Reshaping an antibody Fv against a Halocatena DUF7344 protein

The binder covers a largely helical surface, with adjoining loops, on a DUF7344 domain-containing protein from Halocatena. The sequence shown may be just one domain of that protein. All structures and outcomes here are computed predictions, not laboratory measurements.

Target: MTGELTIHTESLRSLPDDTAVFESIINFRRRTMIRYMGQLPPDAAVETSELARVCAAVEQDLPLHKVNHQTYRHAYQAVRQRDIPHLADENVLKRHDRDTITRGKAFPVFIELLGAMDGQLD

Starting Fv: VH: EVQLQESGPGLVKPSQSLSLTCTVTGYSITGWFAWNWLRQLPGNKLEWMGYITYDGGTDYNPSLKRRISITRDTSKNQFFLQLNSVTTEDTATYYCARGAVATGGLLDYWGQGTSVTVSS VL: DIQMTQTTSSLSASLGDRVTISCRASQDIYNYLNWYQQKPDGTVKLLIYYTSRLYSGVPSRFSGSGSGTDYSLTISNLDQDDIATYFCQQGFSSPFTFGGGTKLEIK

Here is the predicted structure of the unmutated complex.
């Protein structure tokens, strides 16, 4: 545990296997999804379309209102078919209905890991 | 608990610059949020002025015609508003607020507000 | 700029009443619509985000609905503590604009 970064060591010990963690952290869209959910209240329930629009905006370095239909649809397909299933398998997110997403049990570990990565870049 | 507090002079003369400080406690301004300035003009007119993000990026309301500058001091956990060339139309209550990145307008914690009068 | 319109500037109701405050956007804002409460002392709190999501600690008698350009805030079982001005705000496109506010009074 570093002095400036408060990381709960028990959370780090419960990380999923290294390959799955790596695939979540290096994927720009998956990092965006984790960070976005981290800005909302812990009990927030969001829709797949909401995550997809945010991801499309960040991927293209565009504000939300400049995300065109085609860019949104490409992000929606990736988020729904690959990213949500991956993050759900890692317990980072939890699927409820066809389109409702909440934080999963591993979410605090991943949000702190992303925070630690950002601190290293400074 | 996250808290924001505005500070600065309550009276500014026309043509001078308005400078305000927002002091943030309970959360680092380098965390993944945007740090906003807003004002409430006479007649309940709330106006978003701009923000500075966790990484130092800025976005400003075009209506402020490049008179605005938002900066920060991460070591003091503070961010600042400078509004240049003020007129009596800049008389307002000024607020700082924490906002979501990406969606921009979700302002979950607000300061108490500080009244600023622009007068000779 | 996206204009946000609250046509009712003030509203008077009795304790226990149910009131609805309307908000209209000049274009689709894709449910990026937030509601804020400003108390008479000037303090501002987030009530509802993304059209219908209750912020933490907000009583369940507050609810939001809408889509496209038309949105509303409903307050059920009005309480003395609900004396405030209510603002809608779009978070879709900067500049993030606010409605003109609706002042609620309890008679």
């Amino acid at each position: 545990m570093t002095g400036e970064l408060t990381i709960h060591t028990e959370s780090l010990r419960s990380l999923p296997d290294d390959t799955a963690v790596f695939e979540s952290i290096i994927n720009f869209r998956r990092r965006t999804m984790i960070r976005y959910m981290g800005q909302l209240p812990p009990d927030a329930a969001v829709e797949t379309s909401e995550l997809a629009r945010v991801c499309a905006a960040v991927e293209q370095d565009l504000p939300l209102h400049k995300v065109n239909h085609q860019t949104y649809r490409h992000a929606y397909q990736a988020v729904r078919q690959r990213d949500i299933p991956h993050l759900a398998d890692e317990n980072v997110l939890k699927r409820h209905d066809r389109d409702t997403i909440t934080r999963g049990k591993a979410f605090p570990v991943f949000i702190e890991l992303l925070g630690a990565m950002d601190g290293q870049l400074d | 608990e996250v808290q924001l507090q505005e500070s600065g002079p309550g009276l500014v003369k026309p043509s001078q610059s308005l400078s305000l400080t927002c002091t943030v406690t309970g959360y680092s301004i380098t965390g993944w949020f945007a740090w906003n300035w807003l004002r409430q003009l006479p007649g309940n007119k709330l106006e978003w002025m701009g923000y500075i993000t966790y990484d130092g990026g800025t976005d400003y309301n075009p209506s402020l015609k490049r008179r605005i500058s938002i900066t920060r001091d991460t070591s003091k956990n503070q961010f600042f508003l400078q509004l240049n060339s003020v007129t009596t139309e800049d008389t307002a209550t000024y607020y700082c607020a924490r906002g979501a990145v990406a969606t921009g307008g979700l302002l979950d914690y607000w300061g108490q507000g500080t009244s600023v009068t622009v007068s000779s | 700029d996206i204009q946000m319109t609250q046509t009712t500037s003030s509203l008077s109701a009795s304790l226990g009443d149910r009131v609805t405050i309307s908000c209209r956007a000049s274009q689709d804002i894709y449910n990026y619509l937030n509601w804020y409460q400003q108390k008479p002392d000037g303090t501002v709190k987030l009530l509802i985000y993304y059209t219908s999501r209750l912020y933490s600690g907000v009583p369940s008698r507050f609810s939001g609905s809408g889509s496209g350009t038309d949105y509303s805030l409903t307050i059920s079982n009005l309480d003395q503590d609900d004396i405030a001005t209510y603002f809608c705000q779009q978070g879709f496109s900067s500049p993030f604009t606010f409605g003109g506010g609706t002042k609620l009074e309890i008679k």

Binder residues carry H: or L: for the heavy or light chain, numbered sequentially along each, and target residues have no prefix. Initially, the heavy chain meets Arg35, Tyr36 and Gln39 and reaches Val54 and Leu64. The light chain spans Pro41, Ala45, Val46, Glu50, Leu64 and His65. Each step mutates the template, the best design so far, and is compared with it.

Upon L:G91V in CDR-L3, the complex is predicted to form less readily. The glycine grazes Leu64, whereas valine finds no steady partner. A branched side chain may disturb the loop, though the contacts do not establish this. The template stands.

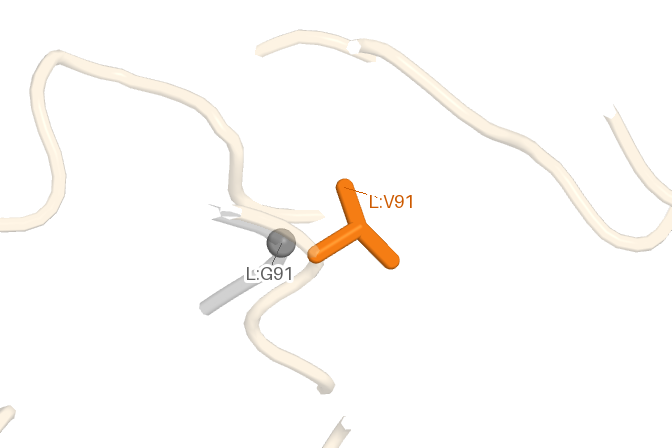
L:G91V, with no target residue near enough to draw; close-ups show old side chains in gray, new ones in orange and target residues in blue. These views use one predicted model apiece and draw its polar contacts as dashes; some don't hold up in repeat predictions, and the text doesn't count them.

Predicted affinity following L:F92L, also in CDR-L3, decreases. Phenylalanine rests against Leu64 and His65, but leucine keeps only His65. Losing Leu64 plausibly contributes, and the mutation is dropped.

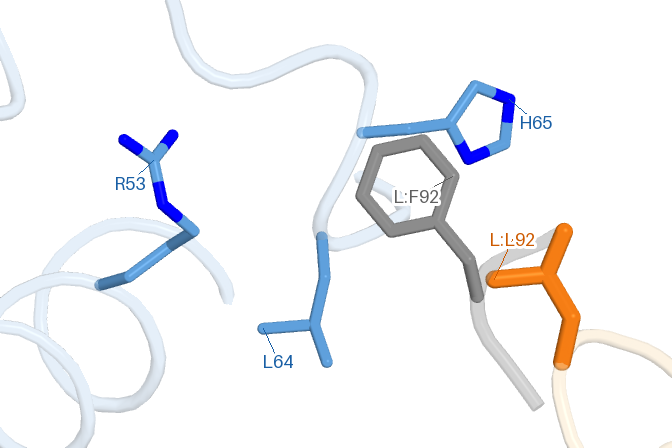
L:F92L with Arg53, Leu64 and His65.

The variant with H:W32Y and L:F92P is predicted to associate far more readily. In CDR-H1, tyrosine retains tryptophan's contacts with Arg35 and Gln39 and adds a backbone hydrogen bond to Gln39. Proline keeps His65 and forms a backbone-to-backbone hydrogen bond with Leu64, perhaps by holding CDR-L3 in a suitable shape. L:Ile2 and L:Tyr30 also gain contact with His65. Neither mutation can be credited alone, and both enter the template.

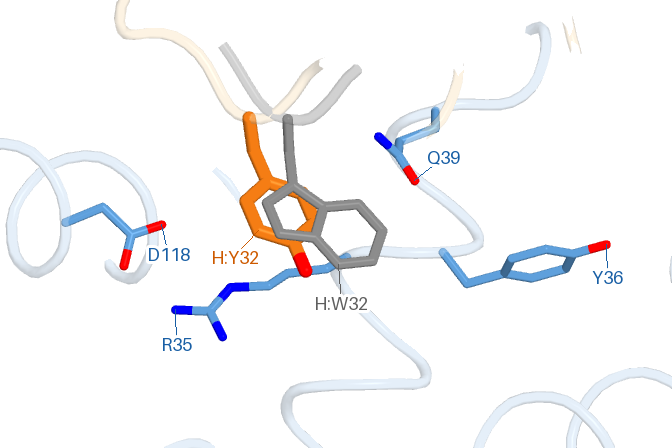
H:W32Y with Arg35, Tyr36, Gln39 and Asp118.

Upon L:P92G and L:S93A, the modelled complex forms far less readily. Glycine loses the Leu64 hydrogen bond and only brushes Pro63, Leu64 and His65, while position 93 trades Pro63 for His65. A looser loop could explain the decline, and the pair is discarded.

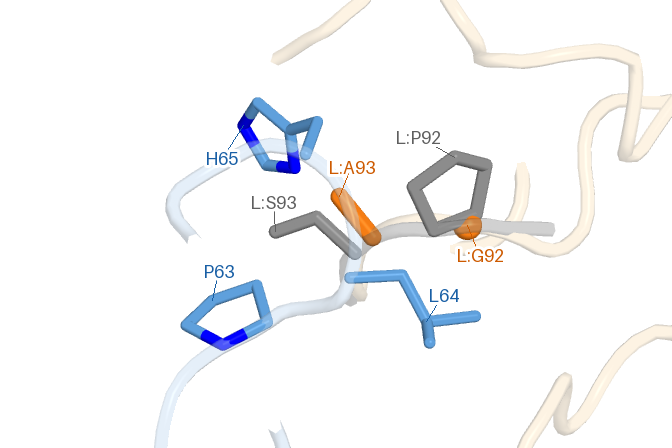
L:P92G and L:S93A with Pro63, Leu64 and His65.

Expected affinity following L:Y30F, L:Y32G and L:S56G falls sharply. In CDR-L1, L:Phe30 preserves contact with Arg53 and His65, but L:Gly32 has no ring to cover Leu64. CDR-L2 position 56 loses faint contacts with Pro41 and Asp43. The missing ring is the likeliest cause, though it is not isolated. None is kept.

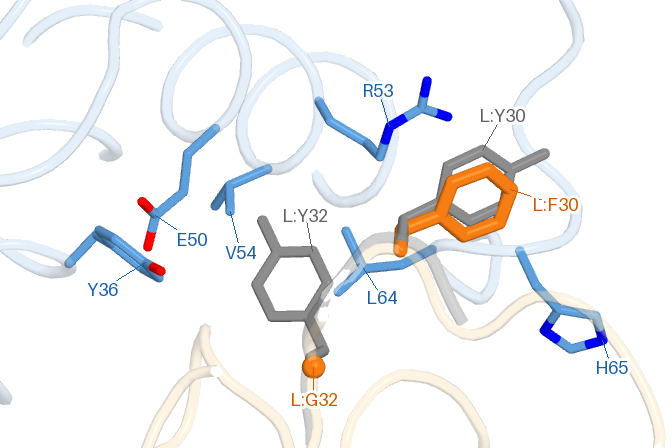
L:Y30F and L:Y32G with Tyr36, Glu50, Arg53, Val54, Leu64 and His65.

The H:F33L variant is predicted to associate less readily. Both side chains lie against Gln39 from CDR-H1, but across the interface the bond between L:Pro92 and Leu64 disappears, as does L:Ile2's contact with His65. Despite new hydrogen bonds elsewhere, the smaller residue may seat the Fv less well. Phenylalanine stays.

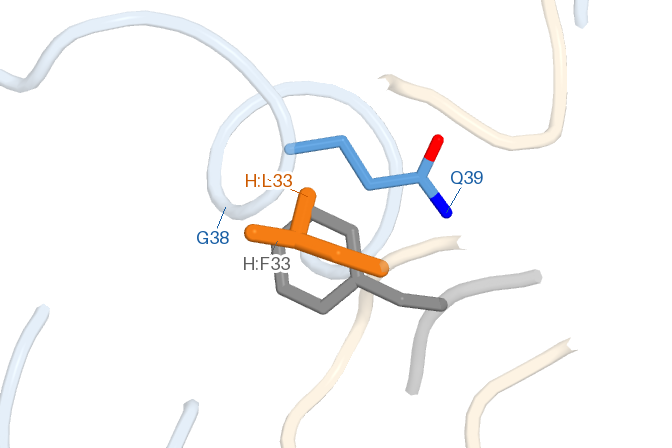
H:F33L with Gly38 and Gln39.

Upon H:Y32Q, H:V101N and H:T103M, the complex is predicted to form about as readily. H:Gln32 exchanges side-chain contact with Arg35 and Gln39 for Ile111, while keeping the backbone bond to Gln39. In CDR-H3, H:Asn101 replaces valine's contact with Gln39 with another backbone bond, and H:Met103 loses threonine's marginal contacts. Gains and losses may cancel, and the template is unchanged.

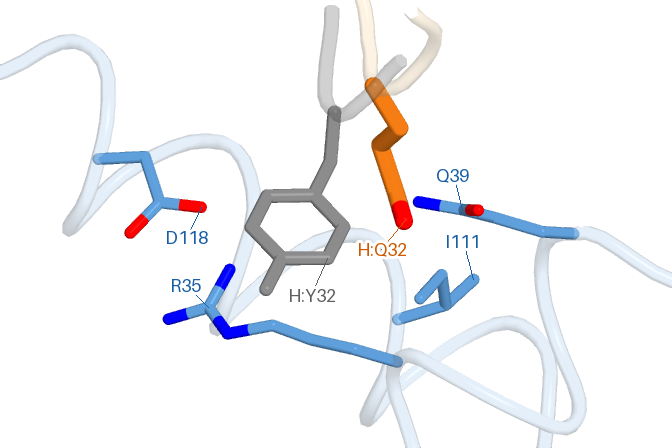
H:Y32Q with Arg35, Gln39, Ile111 and Asp118.

Predicted affinity following H:V101L is roughly maintained. Like asparagine, leucine bonds to Gln39 through its backbone, suggesting that side-chain identity matters little to this contact. Valine remains.

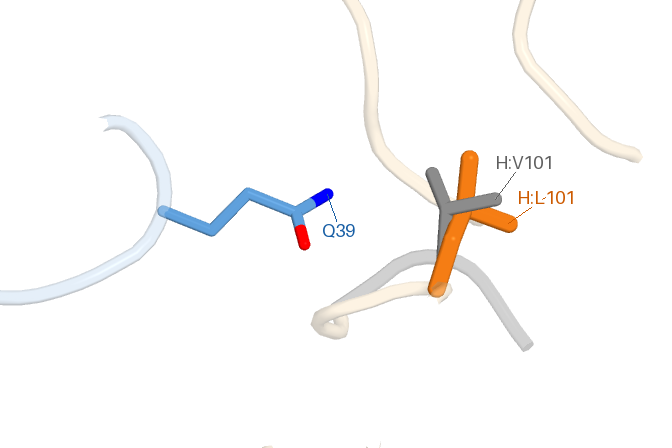
H:V101L with Gln39.

The variant with H:G99Y, L:Y30K and L:S56L is expected to associate far less readily. H:Tyr99 in CDR-H3 loses glycine's light touch on Gln39, and L:Leu56 merely skims Asp43. L:Lys30 keeps His65 but loses Arg53, whose positive charge may repel it. The Leu64 backbone bond also goes, and H:Asp55 comes near the like-charged Asp122. The cause cannot be singled out, and the set is dropped.

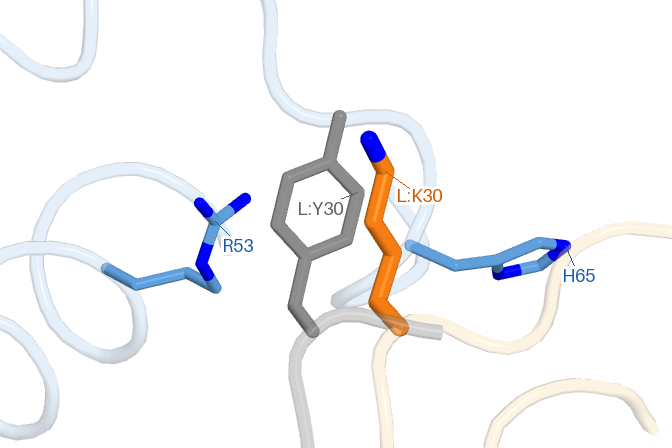
L:Y30K with Arg53 and His65.

Upon H:Y54W, H:V101I and L:Y50S, the complex is predicted to form far less readily. The original residues meet Asp118 from CDR-H2, Gln39 from CDR-H3 and Glu50 from CDR-L2, respectively. The variant cannot be placed reliably on the target, so no new contacts explain the result. The template stands.

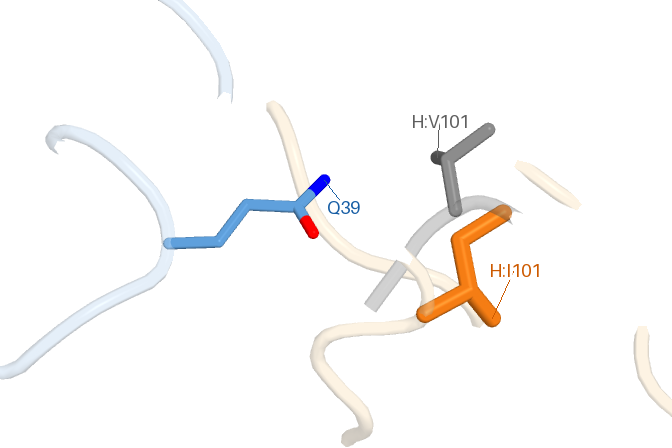
H:V101I with Gln39.

Computed affinity following L:R53N in CDR-L2 holds about steady. Arginine provides a salt bridge to Glu50, a hydrogen bond to the Ala45 backbone and contact with Val46, whereas asparagine only grazes Ala45. L:Tyr32 gains Glu50, Arg53 and Val54, which may compensate. The mutation is not adopted.

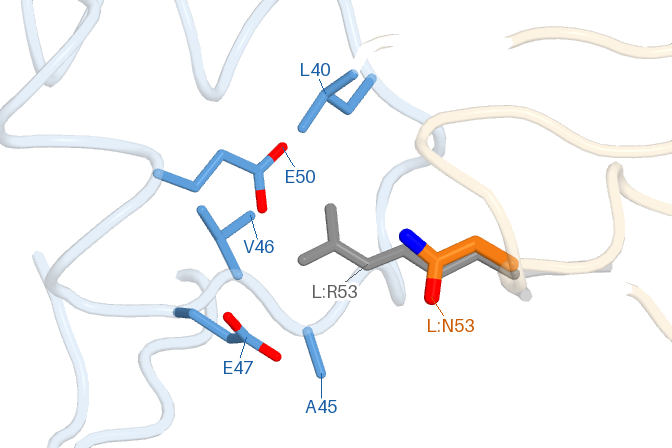
L:R53N with Leu40, Ala45, Val46, Glu47 and Glu50.

The H:A100T variant is predicted to associate more readily. Alanine in CDR-H3 scarcely reaches Gln39, while threonine settles against it. The slightly larger side chain probably fills spare room, and it joins the template.

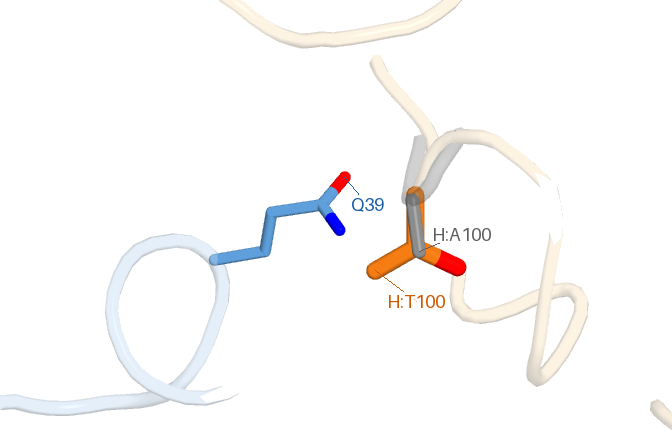
H:A100T with Gln39.

Upon H:Y32K, the modelled complex forms less readily. Lysine gains a salt bridge to Asp118 but abandons Arg35 and Gln39. That bridge apparently does not repay the lost contacts, and a positive charge may sit poorly near Arg35. Tyrosine stays.

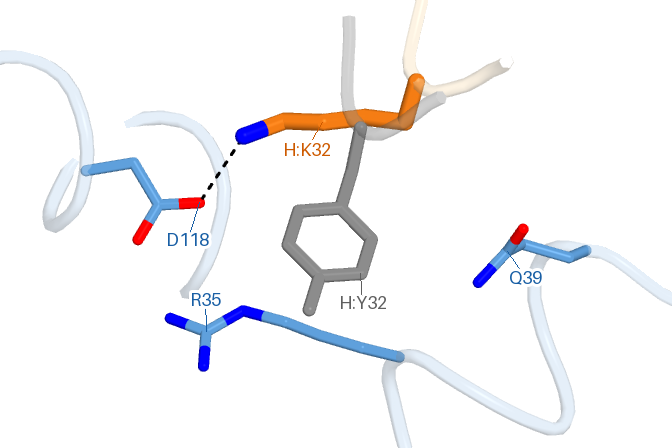
H:Y32K with Arg35, Gln39 and Asp118.

Predicted affinity following H:Y32F, H:F33N and H:Y54L drops steeply. H:Phe32 keeps Arg35 and Gln39 and adds Ile111, but H:Asn33 and H:Leu54 hardly reach the former partners at those positions, Gln39 and Asp118. H:Thr103 also loses Val54 and Leu64. Removing the ring at H:33 is a plausible contributor, given the earlier leucine result. None is retained.

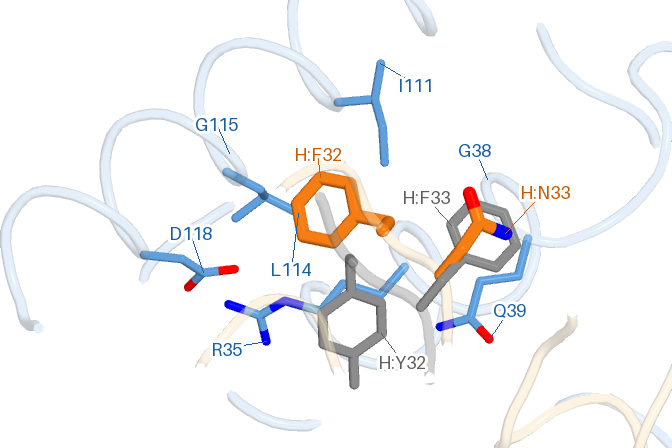
H:Y32F and H:F33N with Arg35, Gly38, Gln39, Ile111, Leu114, Gly115 and Asp118.

The variant with H:A102L, H:T103G and L:Y49R is expected to associate more readily. Where alanine only brushes Val58, H:Leu102 lies against Arg35 and Tyr36 and bonds to Gln39 through its backbone. H:Gly103 gives up most of threonine's contact with Val54 and Leu64. In the framework, L:Arg49 keeps Leu40, loses Pro41, and takes over the Ala45 hydrogen bond and Glu50 salt bridge seen earlier with L:Arg53. L:Tyr32 also gains contact with Glu50 and Arg53. Added nonpolar contact and charge pairing may both help, and all three mutations enter the template.

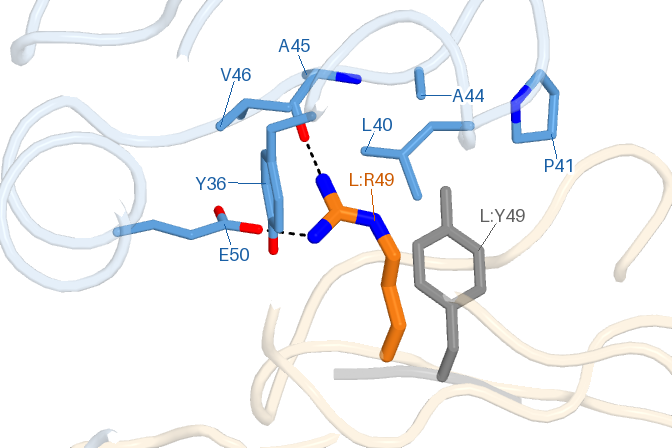
L:Y49R with Tyr36, Leu40, Pro41, Ala44, Ala45, Val46 and Glu50.

Upon L:Y32F, the complex is predicted to form about as readily. Phenylalanine loses the hydrogen bond to the Glu50 backbone but still covers Glu50, Arg53, Val54 and Leu64. The ring seems to matter more than the hydroxyl. The template keeps tyrosine.

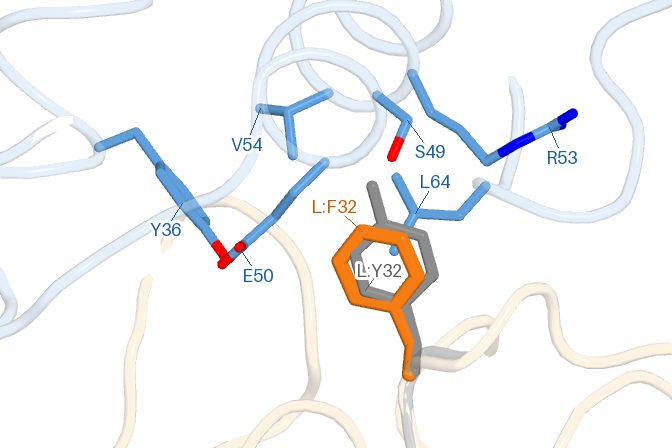
L:Y32F with Tyr36, Ser49, Glu50, Arg53, Val54 and Leu64.

The best design overall carries H:W32Y, H:A100T, H:A102L, H:T103G, L:Y49R and L:F92P. It is predicted to bind far better than the starting Fv, with a confidently modelled interface.

Final Fv: VH: EVQLQESGPGLVKPSQSLSLTCTVTGYSITGYFAWNWLRQLPGNKLEWMGYITYDGGTDYNPSLKRRISITRDTSKNQFFLQLNSVTTEDTATYYCARGTVLGGGLLDYWGQGTSVTVSS VL: DIQMTQTTSSLSASLGDRVTISCRASQDIYNYLNWYQQKPDGTVKLLIRYTSRLYSGVPSRFSGSGSGTDYSLTISNLDQDDIATYFCQQGPSSPFTFGGGTKLEIK

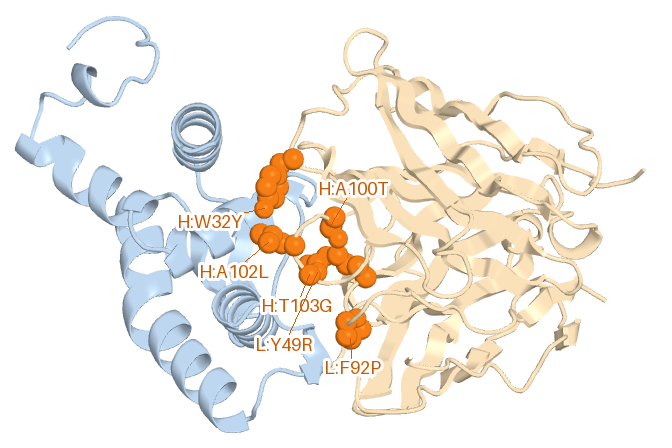
The final complex, with the target in pale blue, the binder in pale orange and side chains that differ from the start as orange spheres.

The predictions favor a heavy chain that closely surrounds Gln39, with aromatic rings at H:32 and H:33, threonine at H:100 and backbone hydrogen bonds from H:101 and H:102. Leucine at H:102 extends coverage to Arg35 and Tyr36, while H:101 tolerates some variation.

On the light chain, they favor a ring at L:32 over Val54 and Leu64, a ring at L:30 beside Arg53 and His65, and proline at L:92 against His65, bonded to the Leu64 backbone. Arginines at L:49 and L:53 complement Glu50 and Glu47, although the latter arginine appears replaceable in an earlier template. Support for L:Pro92, H:Leu102 and L:Arg49 comes only from combined mutations.

The single mutations predicted to weaken binding are valine at L:91, leucine at L:92 or H:33, and lysine at H:32. Combined mutations also argue, less directly, against glycine at L:32 or L:92 and lysine at L:30.